# Shaping a minibinder against a ParE-like toxin

The starting design is a helical minibinder of 79 residues. Its target is a ParE-like toxin from a type II ParDE toxin-antitoxin system of Betaproteobacteria.

Target sequence: MKRVRFHEAARDELIHEVLYYKSISAALGERFMAAVEQAVQLAAEFPAMGSPYRHGTRRCFPRKFPFSVVYVEREDEIHVLALAPDSRKPGYWRARRNDG

Starting design: MSKIEKVAEFAMKDLGLSKEEGMALAKYIKNSGFVPKPLIEEKDPITDEQWEKGQKLMERYKKSPKMKEVMDLFAEEFN

Modelled complex:
């Protein structure tokens, strides 16, 4: 299983969305966090399984939530570049790929 | 034979699972975010019972070289 590293902006997106869902209910916030964690952990275990996506990335989809986890596989980690809402412009995270 | 059935049968053979377990695991993998969301409907819908069973099977076998073979076949069929 490879290590998981969140880009700072992706971590900020995760925190923002967790707080949003928690403001609706604690249970919904917990389900959202669990869905993201499950998707990220499977991607870390099987990095090549994520769907090929824009700009040399891969993505996976937290179950029952309208988001994509956008990541790149590196030698010893997966680098999560975005927790991208379905409603946002594809590729808005493109510059984050260069942060290394 | 459908792509999901091919993966399920391979999991049955490779991991020694029942047909029910093989199908639950195959559907779990497909519905775990490794393929793009369908535009109209999911062709291989998963029940809550199948989801729970598939999740437990994944946790049990995820570090096994045989699970990697199942995942490689999944990628060949669905990618």
């Amino acid at each position: 299983m490879k290590r998981v590293r969140f880009h700072e902006a992706a971590r900020d997106e995760l925190i923002h969305e967790v707080l949003y869902y928690k403001s609706i209910s604690a249970a919904l916030g917990e389900r959202f966090m669990a869905a993201v964690e499950q998707a990220v952990q499977l991607a870390a275990e099987f990095p090549a399984m994520g769907s090929p996506y824009r700009h040399g990335t891969r993505r996976c989809f937290p179950r029952k939530f309208p988001f994509s986890v956008v990541y790149v596989e590196r030698e010893d980690e997966i680098h999560v570049l975005a927790l991208a809402p379905d409603s946002r412009k594809p590729g808005y995270w493109r510059a984050r790929r260069n942060d290394g | 034979m459908s792509k999901i059935e091919k993966v399920a049968e391979f999991a049955m053979k490779d991991l020694g699972l029942s047909k029910e377990e093989g199908m639950a695991l195959a559907k779990y993998i497909k519905n775990s975010g490794f393929v793009p969301k369908p535009l109209i409907e999911e062709k291989d819908p998963i029940t809550d019972e199948q989801w729970e069973k598939g999740q437990k099977l994944m946790e049990r076998y995820k570090k096994s070289p045989k699970m990697k073979e199942v995942m490689d076949l999944f990628a060949e069929e669905f990618n």

The binder's second helix hydrogen-bonds to target Q38 through Y28 and S32, and its G33 pairs backbone to backbone with target F61. In the following loop, binder F34 rests on target L42 and M49, while binder P36 and K37 lie against target F61. The third and fourth helices cover the target's hydrophobic L42, F46 and M49, largely with methionines. All structures and binding effects described here come from computation rather than experiment.

## V35R

What happens when a valine in the binder's loop becomes arginine? The substitution is predicted to boost binding greatly. Valine only grazes target S51 and F61, whereas the longer arginine hydrogen-bonds to the backbone of target M49. That bond may outweigh the losses at binder K37, which gives up a salt bridge to target D86 and a hydrogen bond to the target backbone. V35R is carried forward.

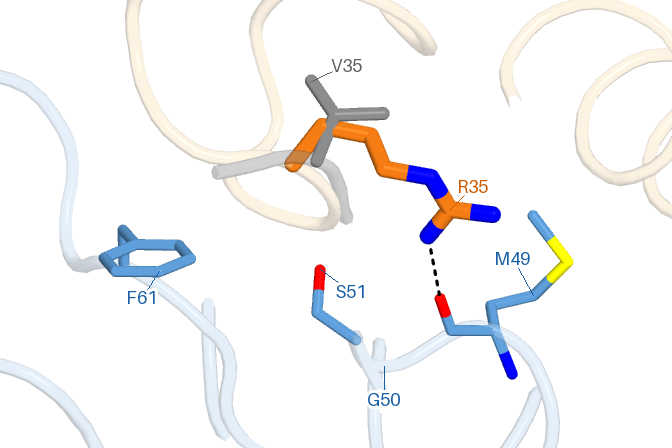
V35R beside target M49, G50, S51 and F61, with the old side chain gray, the new one orange and target residues blue. Dashes in these pictures mark polar contacts in a single prediction; the description keeps to bonds found in a majority of the models.

## Y28E and M67Y

Suppose the binder trades one tyrosine for glutamate and gains another in its fourth helix? This design falls far behind in the prediction. Binder Y28 had hydrogen-bonded to target Q38 and leaned on target L42, while binder M67 lay against target F46. Glutamate is probably a poor partner for leucine, and tyrosine may fit less easily than flexible methionine. The design cannot be placed reliably, however, and neither substitution can be blamed alone.

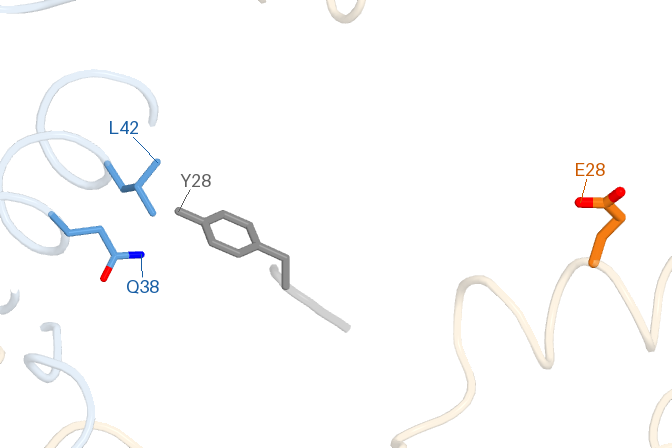
Y28E near target Q38 and L42, with the variant overlaid on the earlier pose.

## A75V

Does a slightly larger side chain suit binder position 75? Valine is predicted to be very damaging. Both it and alanine sit against target M49 from the fourth helix, so the contacts do not explain the result.

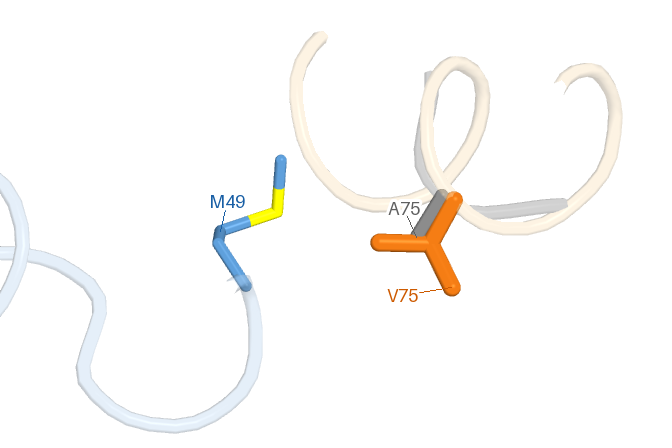
A75V next to target M49.

## R35D

What if the charge at binder position 35 is reversed? Predicted binding diminishes sharply, and no dependable pose emerges. Aspartate is short and cannot donate the hydrogen bond that arginine gives to the backbone of target M49, a plausible reason for the loss.

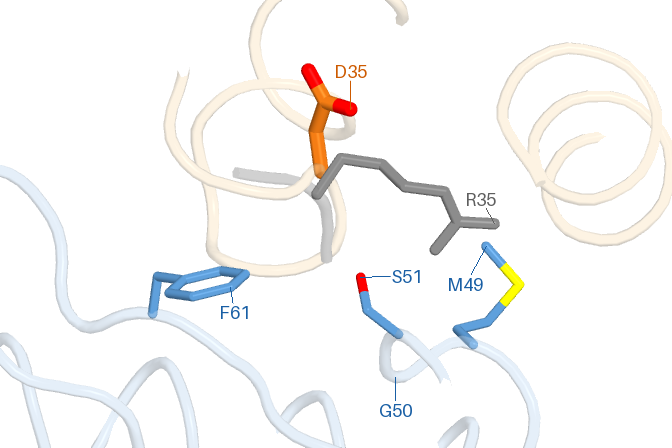
R35D with target M49, G50, S51 and F61.

## P36F and W51D

How does the binder fare with phenylalanine in its loop and aspartate in its third helix? It comes out behind in the prediction. Binder P36 had rested on target F61, which the phenylalanine hardly reaches. Binder D51 forms a salt bridge with target R63, but gives up tryptophan's broad contact with target Q38 and R63. Although some contacts appear elsewhere, binder Y28 leaves target L42 and binder R35 approaches the like charge of target R58. A new salt bridge does not guarantee a net gain.

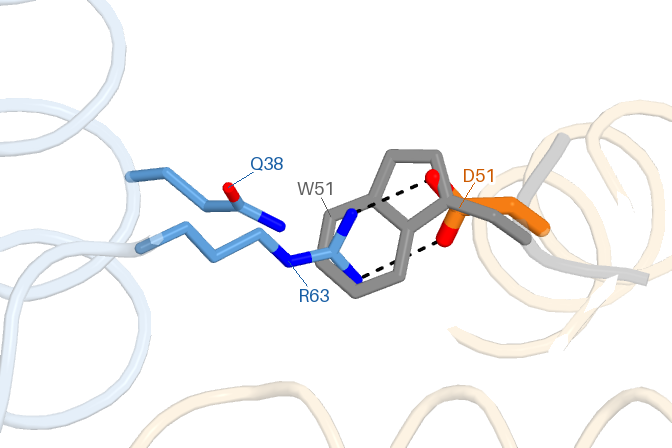
W51D beside target Q38 and R63.

## R35F

Can an aromatic ring stand in for the binder's R35? The exchange is predicted to be highly damaging. Like the original valine, phenylalanine merely brushes target S51 and F61, and its side chain cannot hydrogen-bond to the backbone of target M49. Taken together, these designs suggest that the position rewards a long, positively charged hydrogen-bond donor more than bulk.

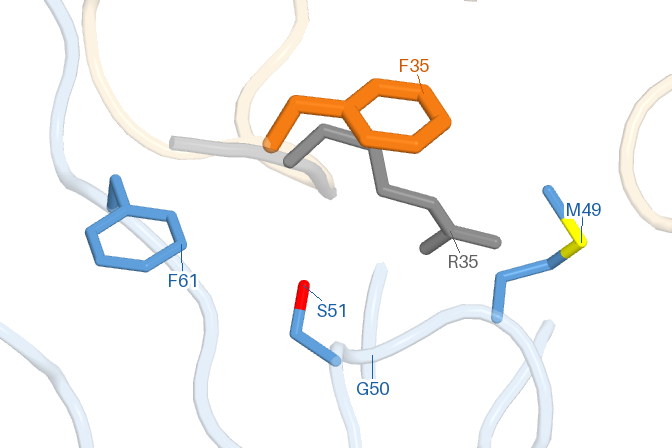
R35F among target M49, G50, S51 and F61.

## F34M

And if the binder's neighbouring F34 becomes methionine? The prediction puts this well behind the best design so far, by a large margin. Phenylalanine had covered target L42 and M49, with its backbone bonded to target S51, but methionine only skims target S51 and F61. The pose shifts, so that binder S32 replaces G33 as the backbone partner of target F61. Binder R35 loses its bond to target M49 and binder P36 leaves target F61, apparently without enough compensation.

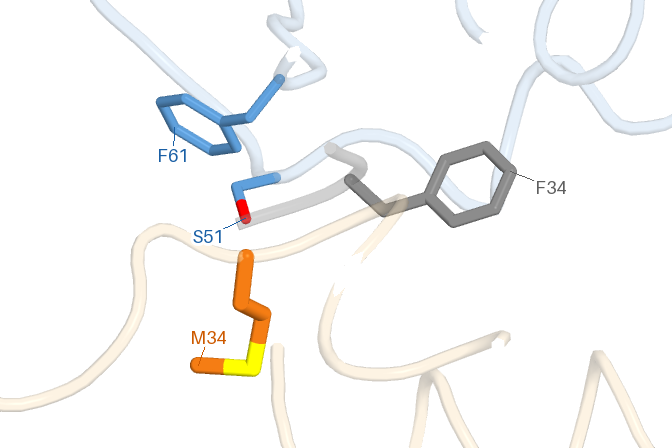
F34M near target S51 and F61, with the old binder overlaid on the new pose.

## Y61L

Does it matter if the binder's Y61, in the third helix, becomes leucine? This is predicted to diminish binding greatly. Neither residue touches the target consistently, yet binder Y28, F34 and W51 lose contacts with target L42, S51 and Q38, respectively, while binder K62 gains a salt bridge to target E45. The tyrosine may support the fold that positions these residues.

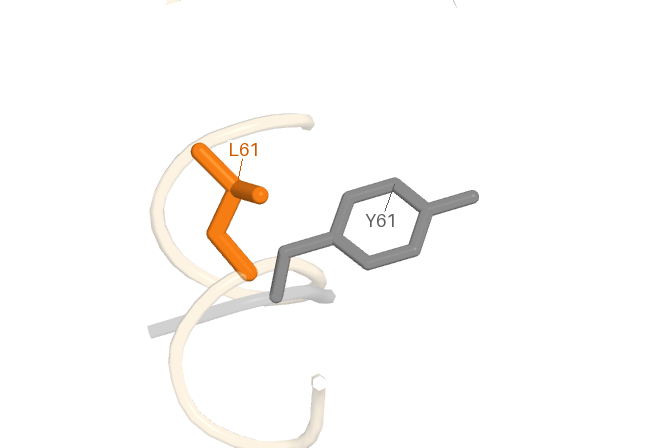
Y61L, with the old binder overlaid on the new pose and no target residue close enough to draw.

## F34Y and Q55E

What comes of pairing tyrosine at binder position 34 with glutamate at 55? The pair is predicted to be advantageous, and both substitutions are carried forward. Binder Y34 leaves target L42 and M49 for glancing contact with target S51 and F61. Binder E55 just reaches target Q38, where glutamine had no lasting contact.

The pose shifts: binder S32 pairs backbone to backbone with target F61, and binder G33 with target S51. Binder R35 leaves target M49 and now lies on target F61, forming a salt bridge with target D86. The backbone pairing may help, but F34M produced a similar shift, so movement alone is no explanation, and neither substitution can take sole credit.

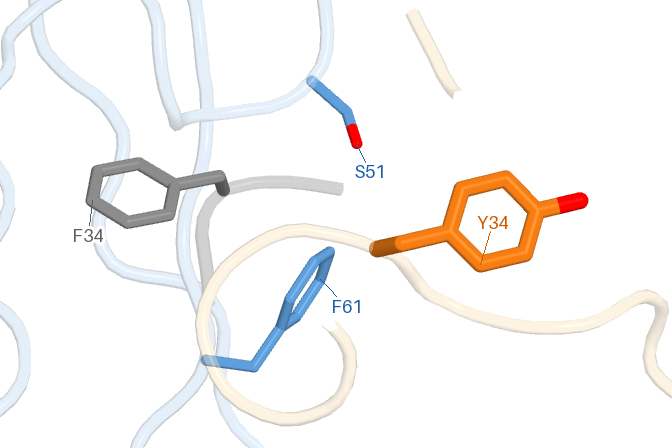
F34Y near target S51 and F61, with the old binder superimposed on the new pose.

## W51H

Will a smaller ring serve in place of the binder's W51? Histidine comes out far behind in the prediction. It keeps tryptophan's contact with target R63 but no longer reaches target Q38. Binder S32 also loses its hydrogen bond to that glutamine, and binder R35 its bond to the backbone of target F67. As with aspartate, the likely lesson is that spanning this surface takes a large ring.

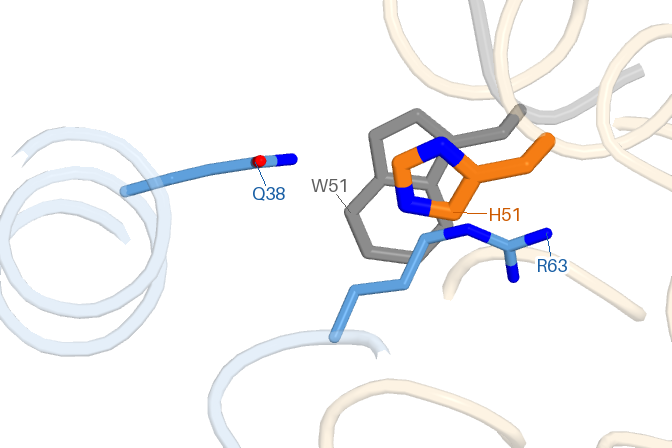
W51H beside target Q38 and R63.

## I29Q and K62E

What about glutamine in the binder's second helix together with glutamate in its third? The combination is predicted to be severely damaging, and its placement is uncertain. Binder I29 had scarcely touched target M49, while binder K62 lay along target E45 and F46. The new glutamate could repel target E45, and losing isoleucine could loosen the binder's core, but these effects cannot be separated.

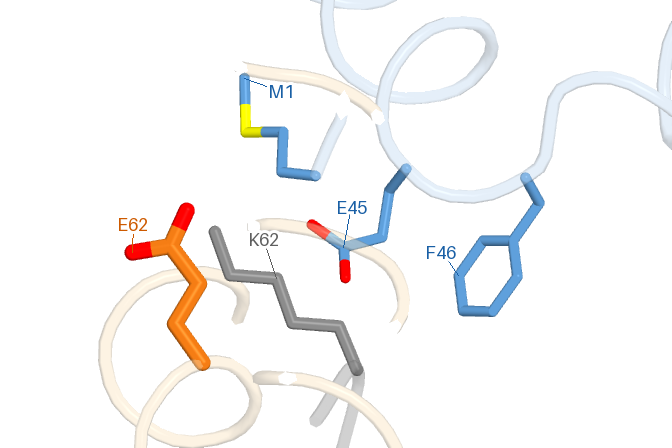
K62E near target E45 and F46, with the variant overlaid on the earlier pose.

## A75V on the design carrying F34Y and Q55E

How does valine at binder position 75 behave now that the pose has moved? Here it is predicted to be tolerated, with essentially no change, and is not kept. Alanine now only grazes target A48, and valine settles against it. The same substitution was very costly opposite target M49, so its effect seems to depend on how the binder sits.

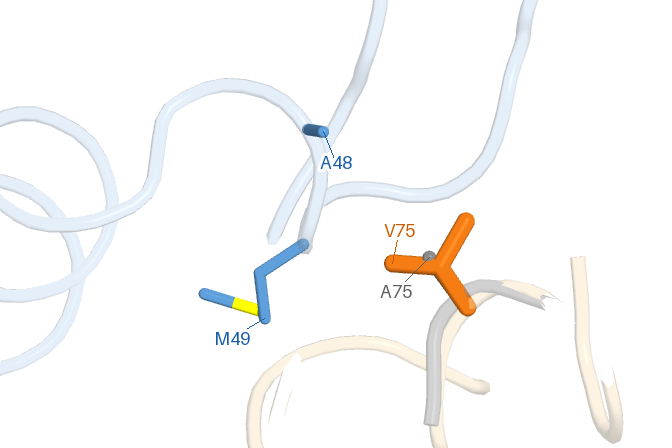
A75V with target A48 and M49.

## G33Y and R35A

What follows when binder position 33 grows and position 35 shrinks? Binding is predicted to diminish steeply. Tyrosine reaches target L42, M49 and C60, but glycine's backbone-to-backbone bond with target S51 disappears. Alanine still touches target F61, yet lacks arginine's salt bridge to target D86 and its bond to the backbone of target F67. Binder M58 and M67 also lift off target L42 and F46, respectively. Either substitution could be responsible.

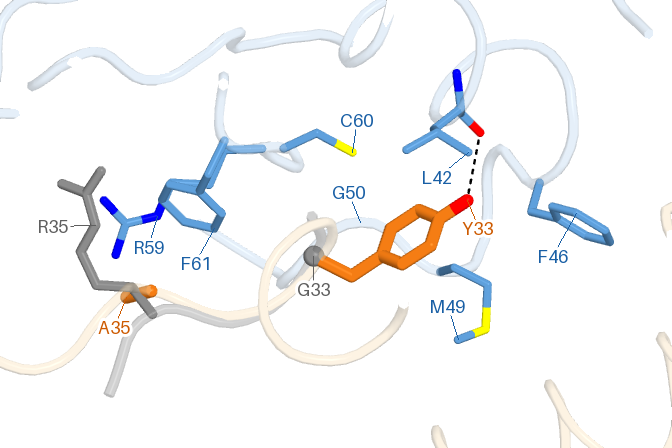
G33Y and R35A among target residues including L42, M49, C60 and F61.

## N31S

Is anything altered by shortening the binder's N31 to serine? The prediction leaves the two designs about level. Both residues make only marginal contact with target F61, which probably leaves little to gain or lose. Asparagine stays.

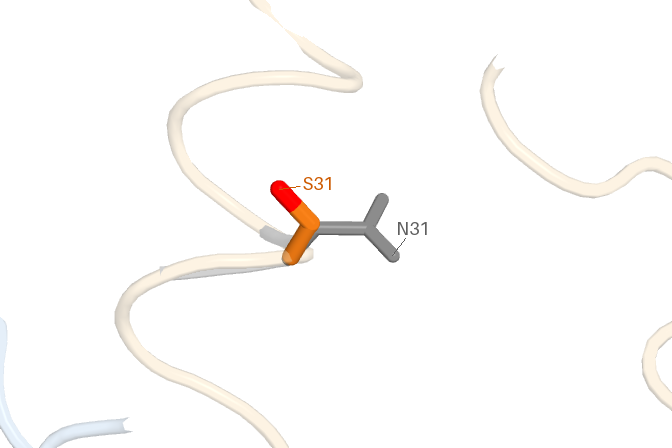
N31S, with no target residue close enough to draw.

## D48N and K63L

What does removing two of the binder's charges do? It is predicted to be damaging. Binder D48 had formed salt bridges with target R63 and K64, and binder K63 with target E45, whereas neither replacement holds a steady contact. The pose shifts, and binder Y28 and S32 lose their hydrogen bonds to target Q38. One or both charges may help to orient the binder.

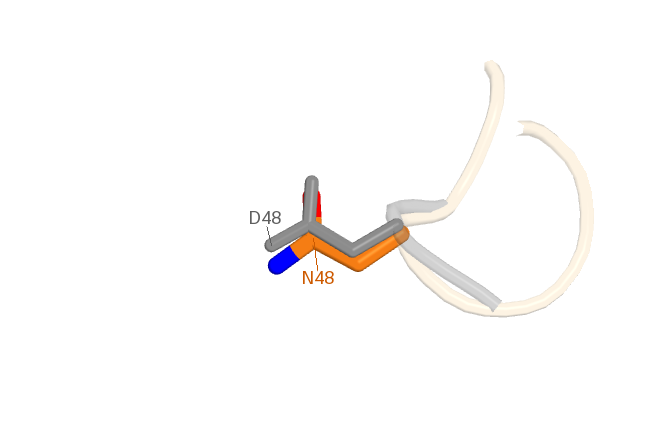
D48N, with the old binder overlaid on the new pose and no target residue near enough to show.

## S32H

How does histidine compare with serine at binder position 32? It comes out ahead in the prediction and is kept. Histidine preserves the hydrogen bond to target Q38 and the backbone pairing with target F61, while its ring nestles against target Q38, A39, L42 and M49. Adding packing without sacrificing those bonds probably explains the gain. Elsewhere, binder Y34, P36 and E55 gain contacts, while binder R35, W51 and K62 give some up.

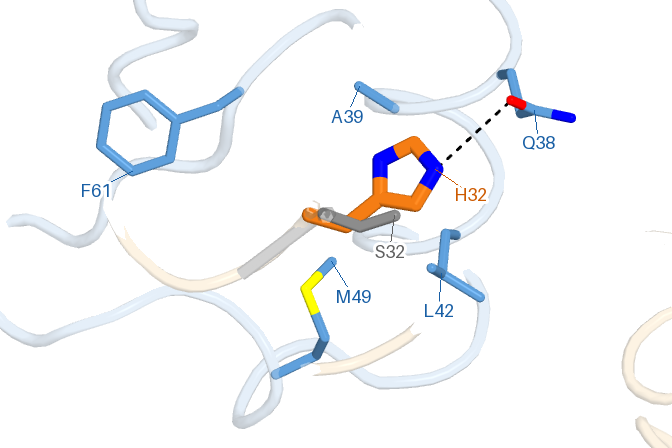
S32H with target Q38, A39, L42, M49 and F61.

## What this target wants from a binder

The best design overall carries S32H, F34Y, V35R and Q55E. It comes out far ahead of the start in the prediction, with a confidently modelled interface.

Final design: MSKIEKVAEFAMKDLGLSKEEGMALAKYIKNHGYRPKPLIEEKDPITDEQWEKGEKLMERYKKSPKMKEVMDLFAEEFN

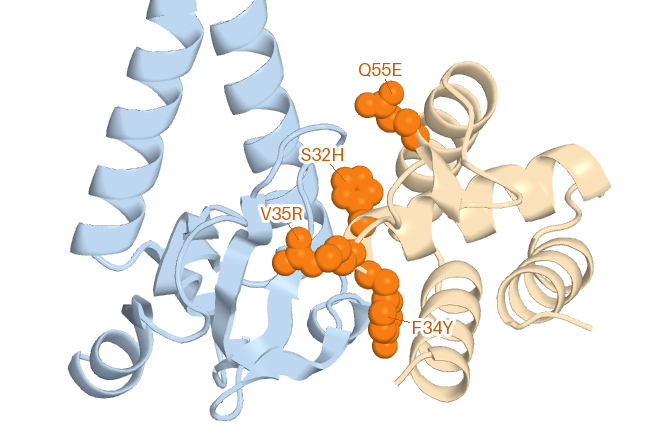
The final complex, with the target pale blue, the binder pale orange and side chains that differ from the start as orange spheres.

The predictions favor a binder whose backbone at positions 32 and 33 pairs with target F61 and S51. Histidine suits position 32 by both bonding and packing, with glycine retained beside it. Binder position 35 does best with arginine, which finally reaches target D86, and position 51 with tryptophan against target R63. Binder Y34 and E55 are supported only as a pair.

Around these, binder M58, M67, M71 and F74 cover the target's hydrophobic L42, F46 and M49, while binder Y28, H32 and E55 hydrogen-bond to target Q38. The predictions also favor keeping an acidic group near target R63 and K64 together with a basic one near target E45.

They disfavor replacing the binder's R35, shrinking its W51, or removing the rings at its positions 34 and 61, even where direct contact is slight or absent. Because the pose can move, each preference is best judged in the design that will carry it.